User: The target is 60S ribosomal protein L27, with this sequence: MGKFMKPGKVVLVLAGRYSGRKAVIVKNIDDGTSDRPYSHALVAGIDRYPRKVTAAMGKKKIAKRSKIKSFVKVYNYNHLMPTRYSVDIPLDKTVVNKDVFRDPALNRQARREAKVKFEERYKTGKNKWFFQKLRF

The starting nanobody is: QVQLQESGGGLVQAGGSLRLSCAASGSISSFNYMGWYRQAPGKQRELVAHSLEGEEPMYADSVKGRFTISRDNAKNTVYLQMNSLKPEDTAVYYCNALDLRRRPRFKRYWGQGTQVTVSS

Model: Every structure and effect here is a computed prediction, with nothing measured in a lab.

User: The first step makes Tyr59→His, Arg101→Pro and Arg103→Leu in the binder. What happens?

Model: Tyr59 in CDR2 grazes target Phe4. In CDR3, Arg101 rests against target Phe136, and Arg103 has no steady partner. The variant is predicted to bind much more weakly, so the starting design remains the current lead. No reliable binding pose emerges. Proline may distort CDR3 by restricting its backbone, but the three effects cannot be separated.

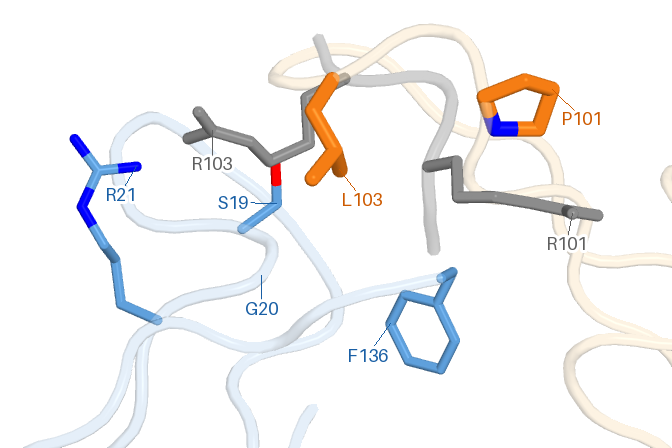
Arg103→Leu and Arg101→Pro are overlaid on the earlier pose, with old side chains gray, new ones orange, and target Ser19, Gly20, Arg21 and Phe136 blue. The close-ups each come from a single predicted structure, whose polar contacts are dashed; the text follows the consensus of the predictions, so the two can differ.

User: What about Tyr33→Val, Leu52→Ser and Glu55→Asp?

Model: Tyr33 in CDR1 touches target Met81. In CDR2, Leu52 touches target Phe136, while Glu55 forms a salt bridge with target Arg84 and a hydrogen bond with target Tyr85. Predicted binding is weaker, and the set is dropped. The variant cannot be placed with confidence. Shortening both CDR2 side chains may cost nonpolar packing and polar reach.

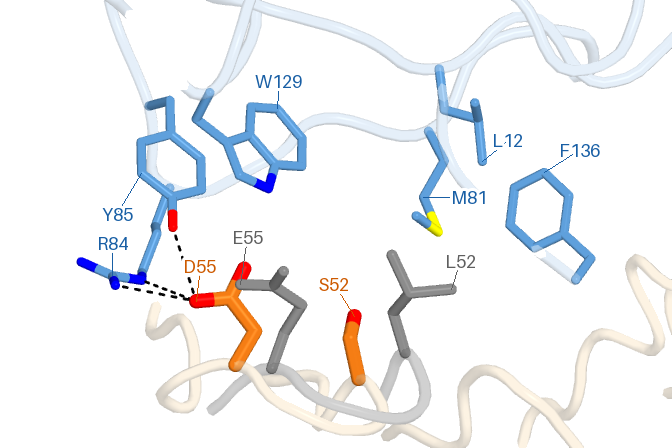
Glu55→Asp and Leu52→Ser appear with target Met81, Arg84, Tyr85 and Phe136.

User: And Tyr59→Ser?

Model: Tyr59 only brushes target Phe4. Predicted binding is about the same, so the current lead stays. Serine is just as marginal a contact, while binder Leu100 picks up target Leu14. The ring at position 59 seems to contribute little.

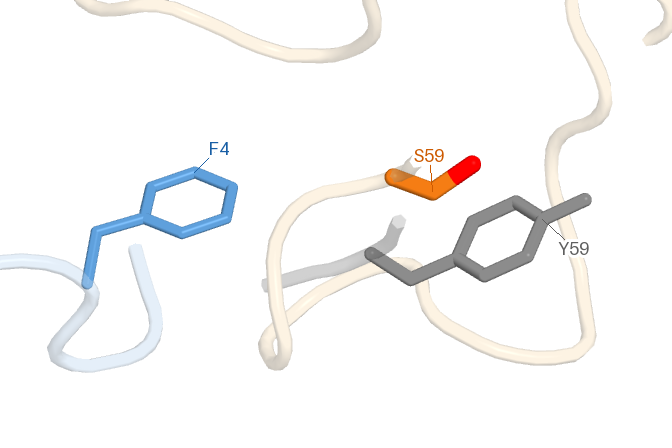
Tyr59→Ser is shown beside target Phe4.

User: What does Tyr33→Val do alone?

Model: The tyrosine lies against target Met81. This variant is predicted to bind more tightly and becomes the current lead. Valine keeps that contact, suggesting that a small nonpolar group is enough for the methionine. Elsewhere, binder Gln44 and Arg108 lose hydrogen bonds to the target backbone and Leu52 leaves target Phe136, so the contacts do not explain the gain.

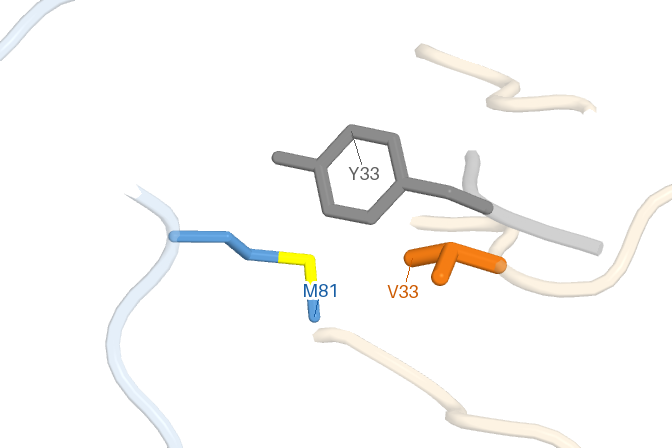
Tyr33→Val is shown beside target Met81.

User: How does Phe106→Ile fare?

Model: Phe106 in CDR3 covers target Leu14, Ser19 and Gly20. Tighter binding is predicted, and the mutation is kept. Isoleucine touches only Leu14 of these, while binder Arg103 takes up target Ser19 and Gly20, and binder His50 gains target Met81. A compact branched chain may suit the leucine while freeing room for the rest of the loop.

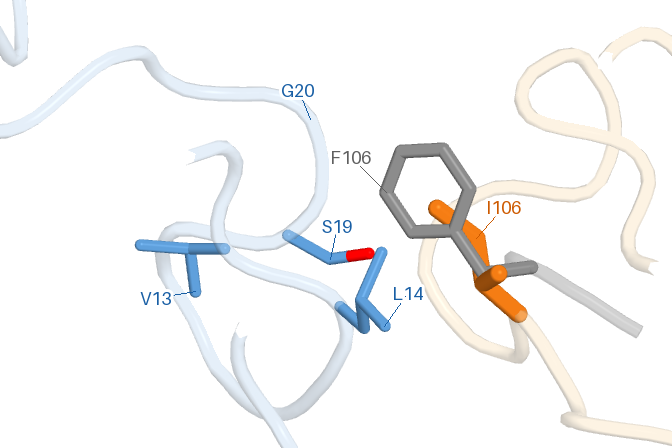
Phe106→Ile appears with target Val13, Leu14, Ser19 and Gly20.

User: The next step combines Val33→Tyr, Met58→Glu and Arg103→Leu. What follows?

Model: Val33 touches target Met81, and Met58 in CDR2 spans target Phe4, Pro82, Thr83 and Arg84. Arg103 lies on target Ser19 and Gly20 and hydrogen-bonds to the backbone of target Phe136. The combination is predicted to bind more tightly, so all three carry forward.

The pose shifts. Tyr33 meets target Met81, Glu58 retains target Phe4 and Arg84, and Leu103 retains target Gly20. Binder Gln44, in the framework, gains target Asp31 and Tyr38. An acidic side chain plausibly suits the positively charged Arg84, but no single mutation can take the credit, and the return of tyrosine need not be helpful in itself.

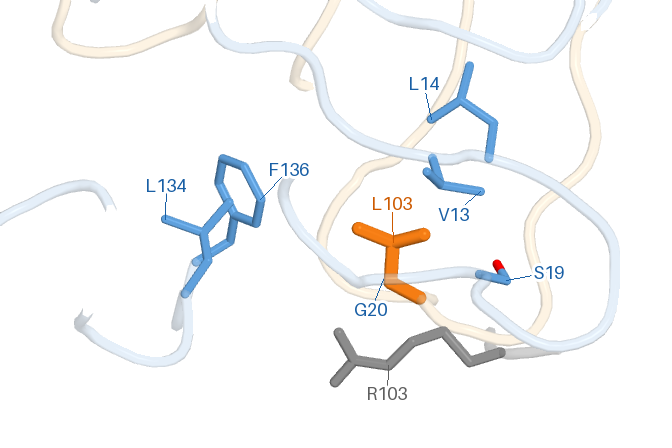
Arg103→Leu appears with target Leu14, Ser19, Gly20, Leu134 and Phe136.

User: What about Leu98→Ile?

Model: Leu98 in CDR3 hardly reaches target Leu14. Predicted binding is essentially unchanged, and the mutation is not kept. Isoleucine makes similarly faint contact, although binder Arg108 regains its hydrogen bond to the backbone of target Asn78. Moving the side chain's branch point seems to matter little by itself.

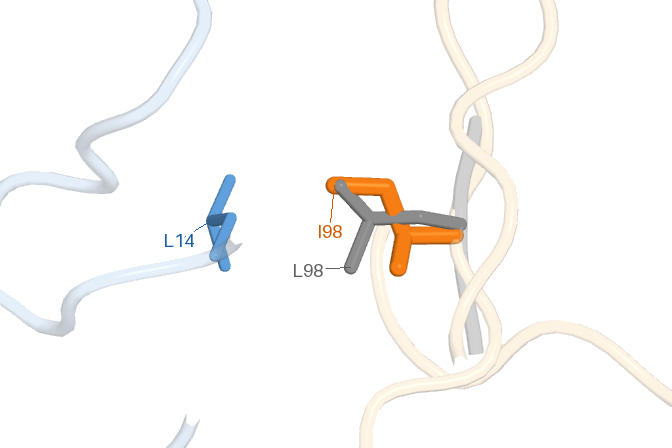
Leu98→Ile is shown with target Leu14.

User: And Arg102→Asn?

Model: Arg102 in CDR3 has no consistent target contact. The variant is expected to bind about as tightly as the current lead, which stays. Asparagine finds no partner either, which probably explains the tolerance. Some neighbours rearrange, with binder Leu103 trading target Gly20 for Leu134.

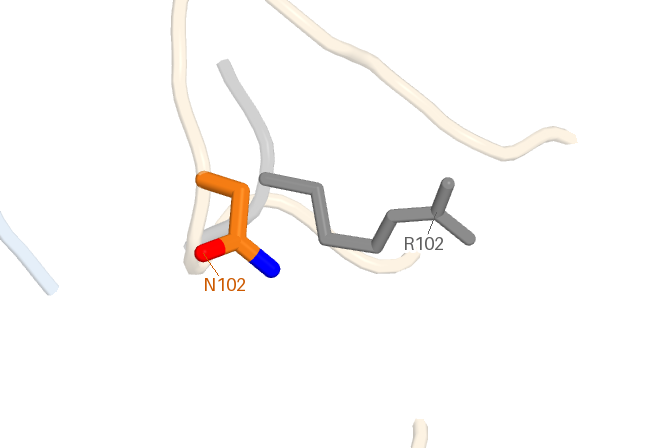
Arg102→Asn is shown with the old binder overlaid on the new pose and no target residue close enough to draw.

User: What does Leu100→Met do?

Model: Leu100 in CDR3 sits against target Met81 and Phe136. Predicted binding holds level, and leucine stays. Methionine keeps only Phe136, but binder Leu52 gains target Met81 and binder Asn32 gains target Phe136. Gains and losses around this nonpolar patch may cancel.

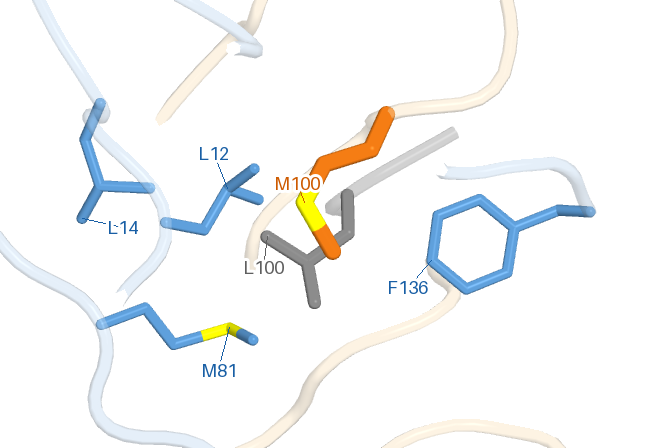
Leu100→Met appears with target Leu12, Leu14, Met81 and Phe136.

User: How about Leu103→Ser?

Model: Leu103 rests on target Gly20. With serine, the binder is predicted to bind far more weakly, so the mutation is discarded. Serine hydrogen-bonds to the backbone of target Ser19, and distant contacts change too, with binder His50 leaving target Phe4. The new bond apparently cannot replace what a larger side chain offers in packing or loop shape.

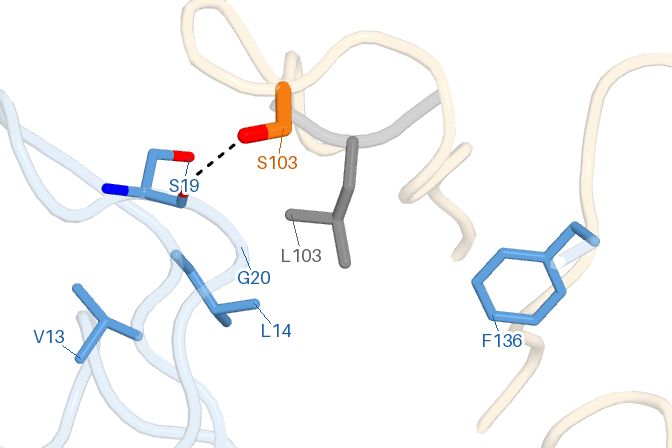
Leu103→Ser appears with target Leu14, Ser19, Gly20 and Phe136.

User: What happens with Asn32→Glu?

Model: Asn32 in CDR1 just skims target Phe136. The prediction is weaker binding, and asparagine stays. Glutamate makes fuller contact with that ring, but binder Arg101 loses it, and binder Leu100 loses target Met81. A negative charge may be poorly suited to this nonpolar patch.

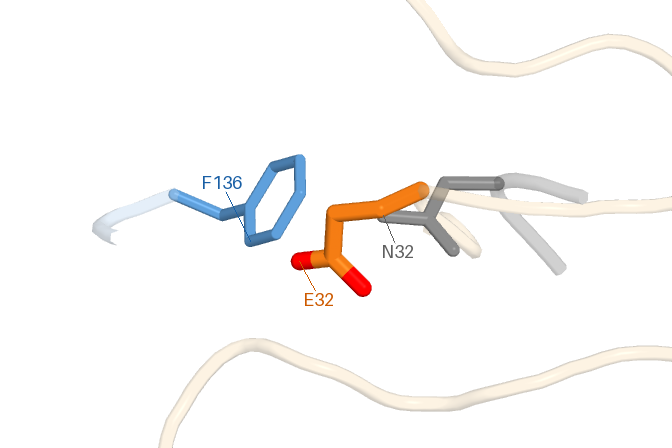
Asn32→Glu is shown beside target Phe136.

User: And Tyr33→Trp, Leu98→Tyr and Leu100→Ile together?

Model: Tyr33 contacts target Met81, Leu98 grazes target Leu14, and Leu100 touches target Met81 and Phe136. This variant is predicted to bind much more weakly and is set aside. Its pose is too uncertain to give contacts. Two enlarged side chains could crowd the interface, though this step isolates neither.

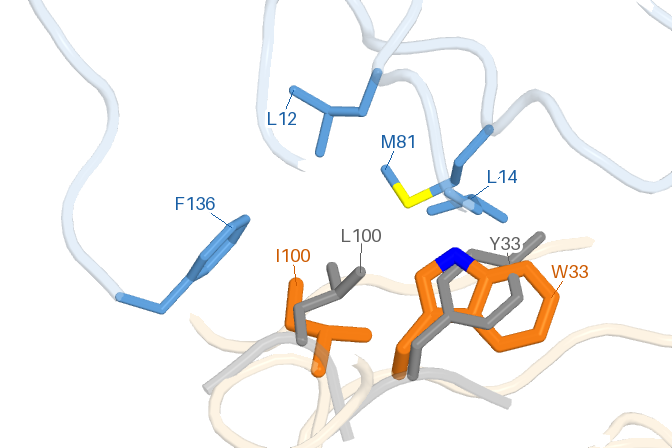
Leu100→Ile and Tyr33→Trp are overlaid on the earlier pose with target Leu12, Leu14, Met81 and Phe136.

User: What about Leu98→Ile, Arg102→Asn and Arg108→Gln?

Model: Leu98 brushes target Leu14, Arg102 has no steady partner, and Arg108, also in CDR3, lightly touches target Leu14, Asn78 and Leu80. The trio is predicted to bind more tightly, giving a new current lead.

Ile98 now packs against target Leu14 and Met81, Asn102 stays free, and Gln108 hydrogen-bonds to the backbone of target Asn78. Binder Asn32 and Glu53 gain target Phe136, while Glu55 loses its salt bridge to target Arg84. The first two mutations are each neutral alone, so the gain may come from glutamine's shorter, uncharged side chain or from the combination.

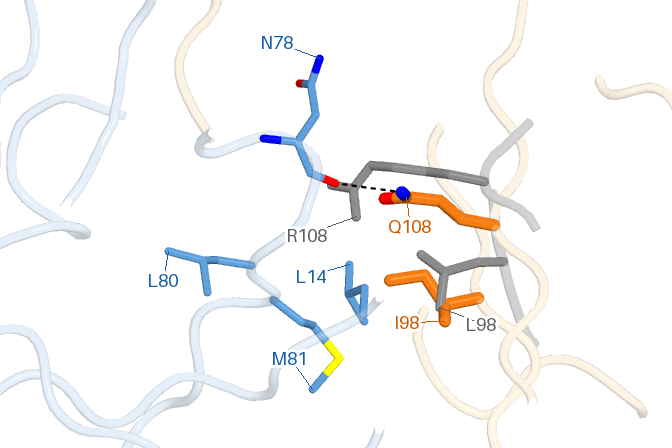
Arg108→Gln and Leu98→Ile appear with target Leu14, Asn78, Leu80 and Met81.

User: What does Tyr33→Trp do by itself?

Model: Tyr33 still lies against target Met81. Far weaker binding is predicted, so tyrosine stays. Tryptophan keeps the contact, but binder His50 loses its packing against target Pro82, and Glu58 loses a salt bridge to target Lys9, although Glu55 regains one to target Arg84. Since valine and tyrosine are both accommodated, the double ring is probably too bulky.

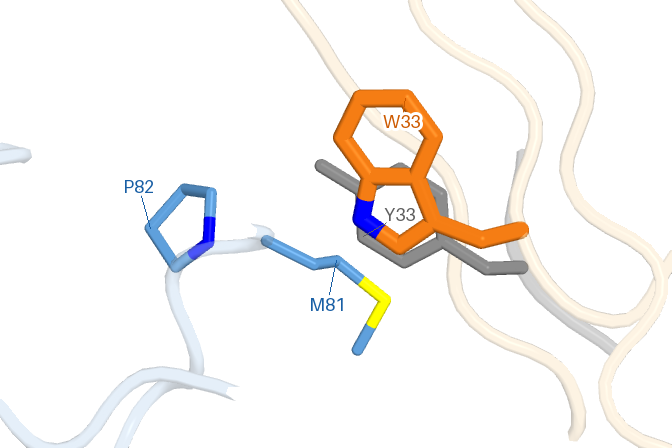
Tyr33→Trp appears with target Met81 and Pro82.

User: How do Tyr33→Asn, Ile106→Leu and Gln108→Phe fare?

Model: Tyr33 touches target Met81, Ile106 touches target Leu14, and Gln108 bonds to the backbone of target Asn78. The variant is predicted to bind much more weakly, and none of the three is kept. There is no dependable pose. Asparagine offers less nonpolar surface, and phenylalanine's side chain cannot make glutamine's hydrogen bond, but either explanation is tentative.

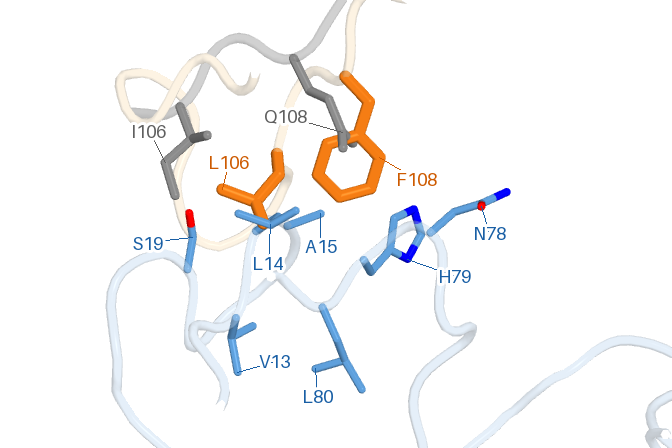
Ile106→Leu and Gln108→Phe are overlaid on the earlier pose with target Leu14, Ser19, Asn78 and Leu80.

User: And Glu58→Asp?

Model: Glu58 touches target Phe4 and Arg84, hydrogen-bonds to that arginine's backbone, and forms a salt bridge with target Lys9. The aspartate variant is predicted to bind more tightly and becomes the current lead. Asp58 keeps only the packing against target Arg84, while binder Glu55 stops packing there. The shorter acid may fit more comfortably, but the contacts do not account for the improvement.

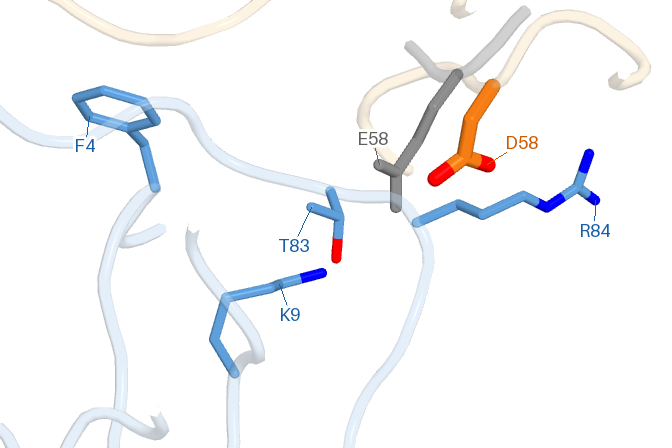
Glu58→Asp appears with target Phe4, Lys9, Thr83 and Arg84.

User: What about Leu52→Phe, Pro57→Glu and Leu103→Arg?

Model: Leu52 lies against target Met81 and Phe136, Pro57 in CDR2 grazes target Arg84, and Leu103 touches target Leu134. Predicted binding is far weaker, so the current lead stands. No trustworthy pose results. Extra bulk at 52, a looser backbone at 57 or lost nonpolar contact at 103 could each contribute.

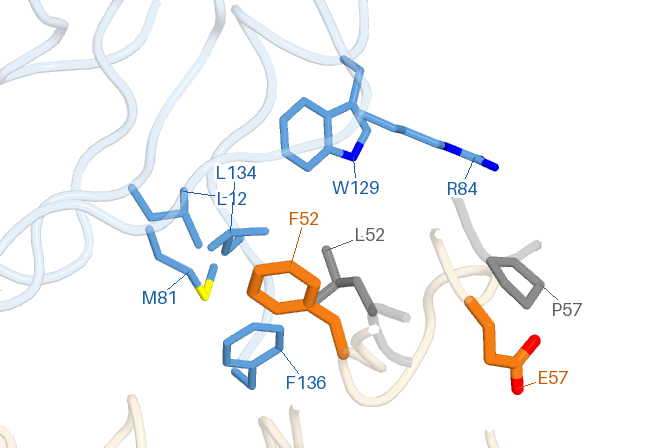
Leu52→Phe and Pro57→Glu appear with target Met81, Arg84, Leu134 and Phe136.

User: Which design is best overall?

Model: It is the current lead, which differs from the start by Met58→Asp, Leu98→Ile, Arg102→Asn, Arg103→Leu, Phe106→Ile and Arg108→Gln. It is predicted to bind far more tightly than the starting nanobody, with a confidently modelled interface.

Its sequence is: QVQLQESGGGLVQAGGSLRLSCAASGSISSFNYMGWYRQAPGKQRELVAHSLEGEEPDYADSVKGRFTISRDNAKNTVYLQMNSLKPEDTAVYYCNAIDLRNLPRIKQYWGQGTQVTVSS

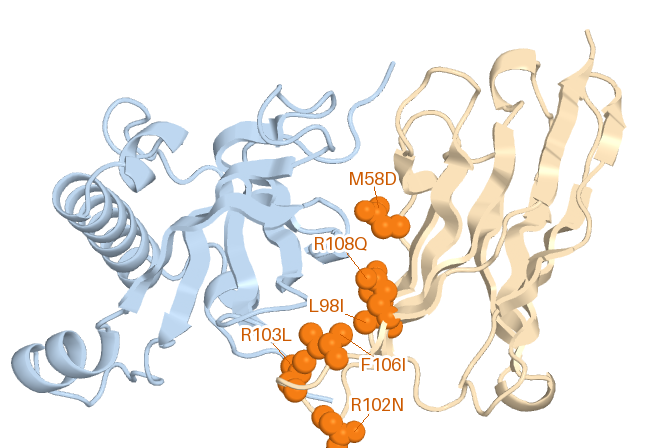
The whole final complex shows the target in pale blue and the binder in pale orange, with side chains that differ from the start as orange spheres.

User: What does this target want from a binder?

Model: The predictions favor moderately sized nonpolar side chains over target Leu12, Leu14, Met81 and Phe136, supplied by binder Leu52, Ile98, Leu100 and Ile106. At 106, isoleucine is preferred to phenylalanine. Binder position 33 covers target Met81 with tyrosine or valine, and valine does better in the direct comparison. Binder Leu103 reaches target Leu134, while framework Leu47 covers target Phe4 and Pro82.

Around that core, the predictions favor a short acid at binder position 58, beside target Arg84. The best design also makes hydrogen bonds from Gln44 to target Asp30 and Ser39, from His50 to the backbone of target Pro82, from Glu55 to target Tyr85 and Trp129, and from Gln108 to the backbone of target Asn78. Binder positions 59 and 102 appear to contribute little directly.

The predictions argue against tryptophan at binder position 33, glutamate at 32 and serine at 103. Proline at 101 and aromatic rings at 52, 98 or 108 are suspect too, though they appear only in combinations.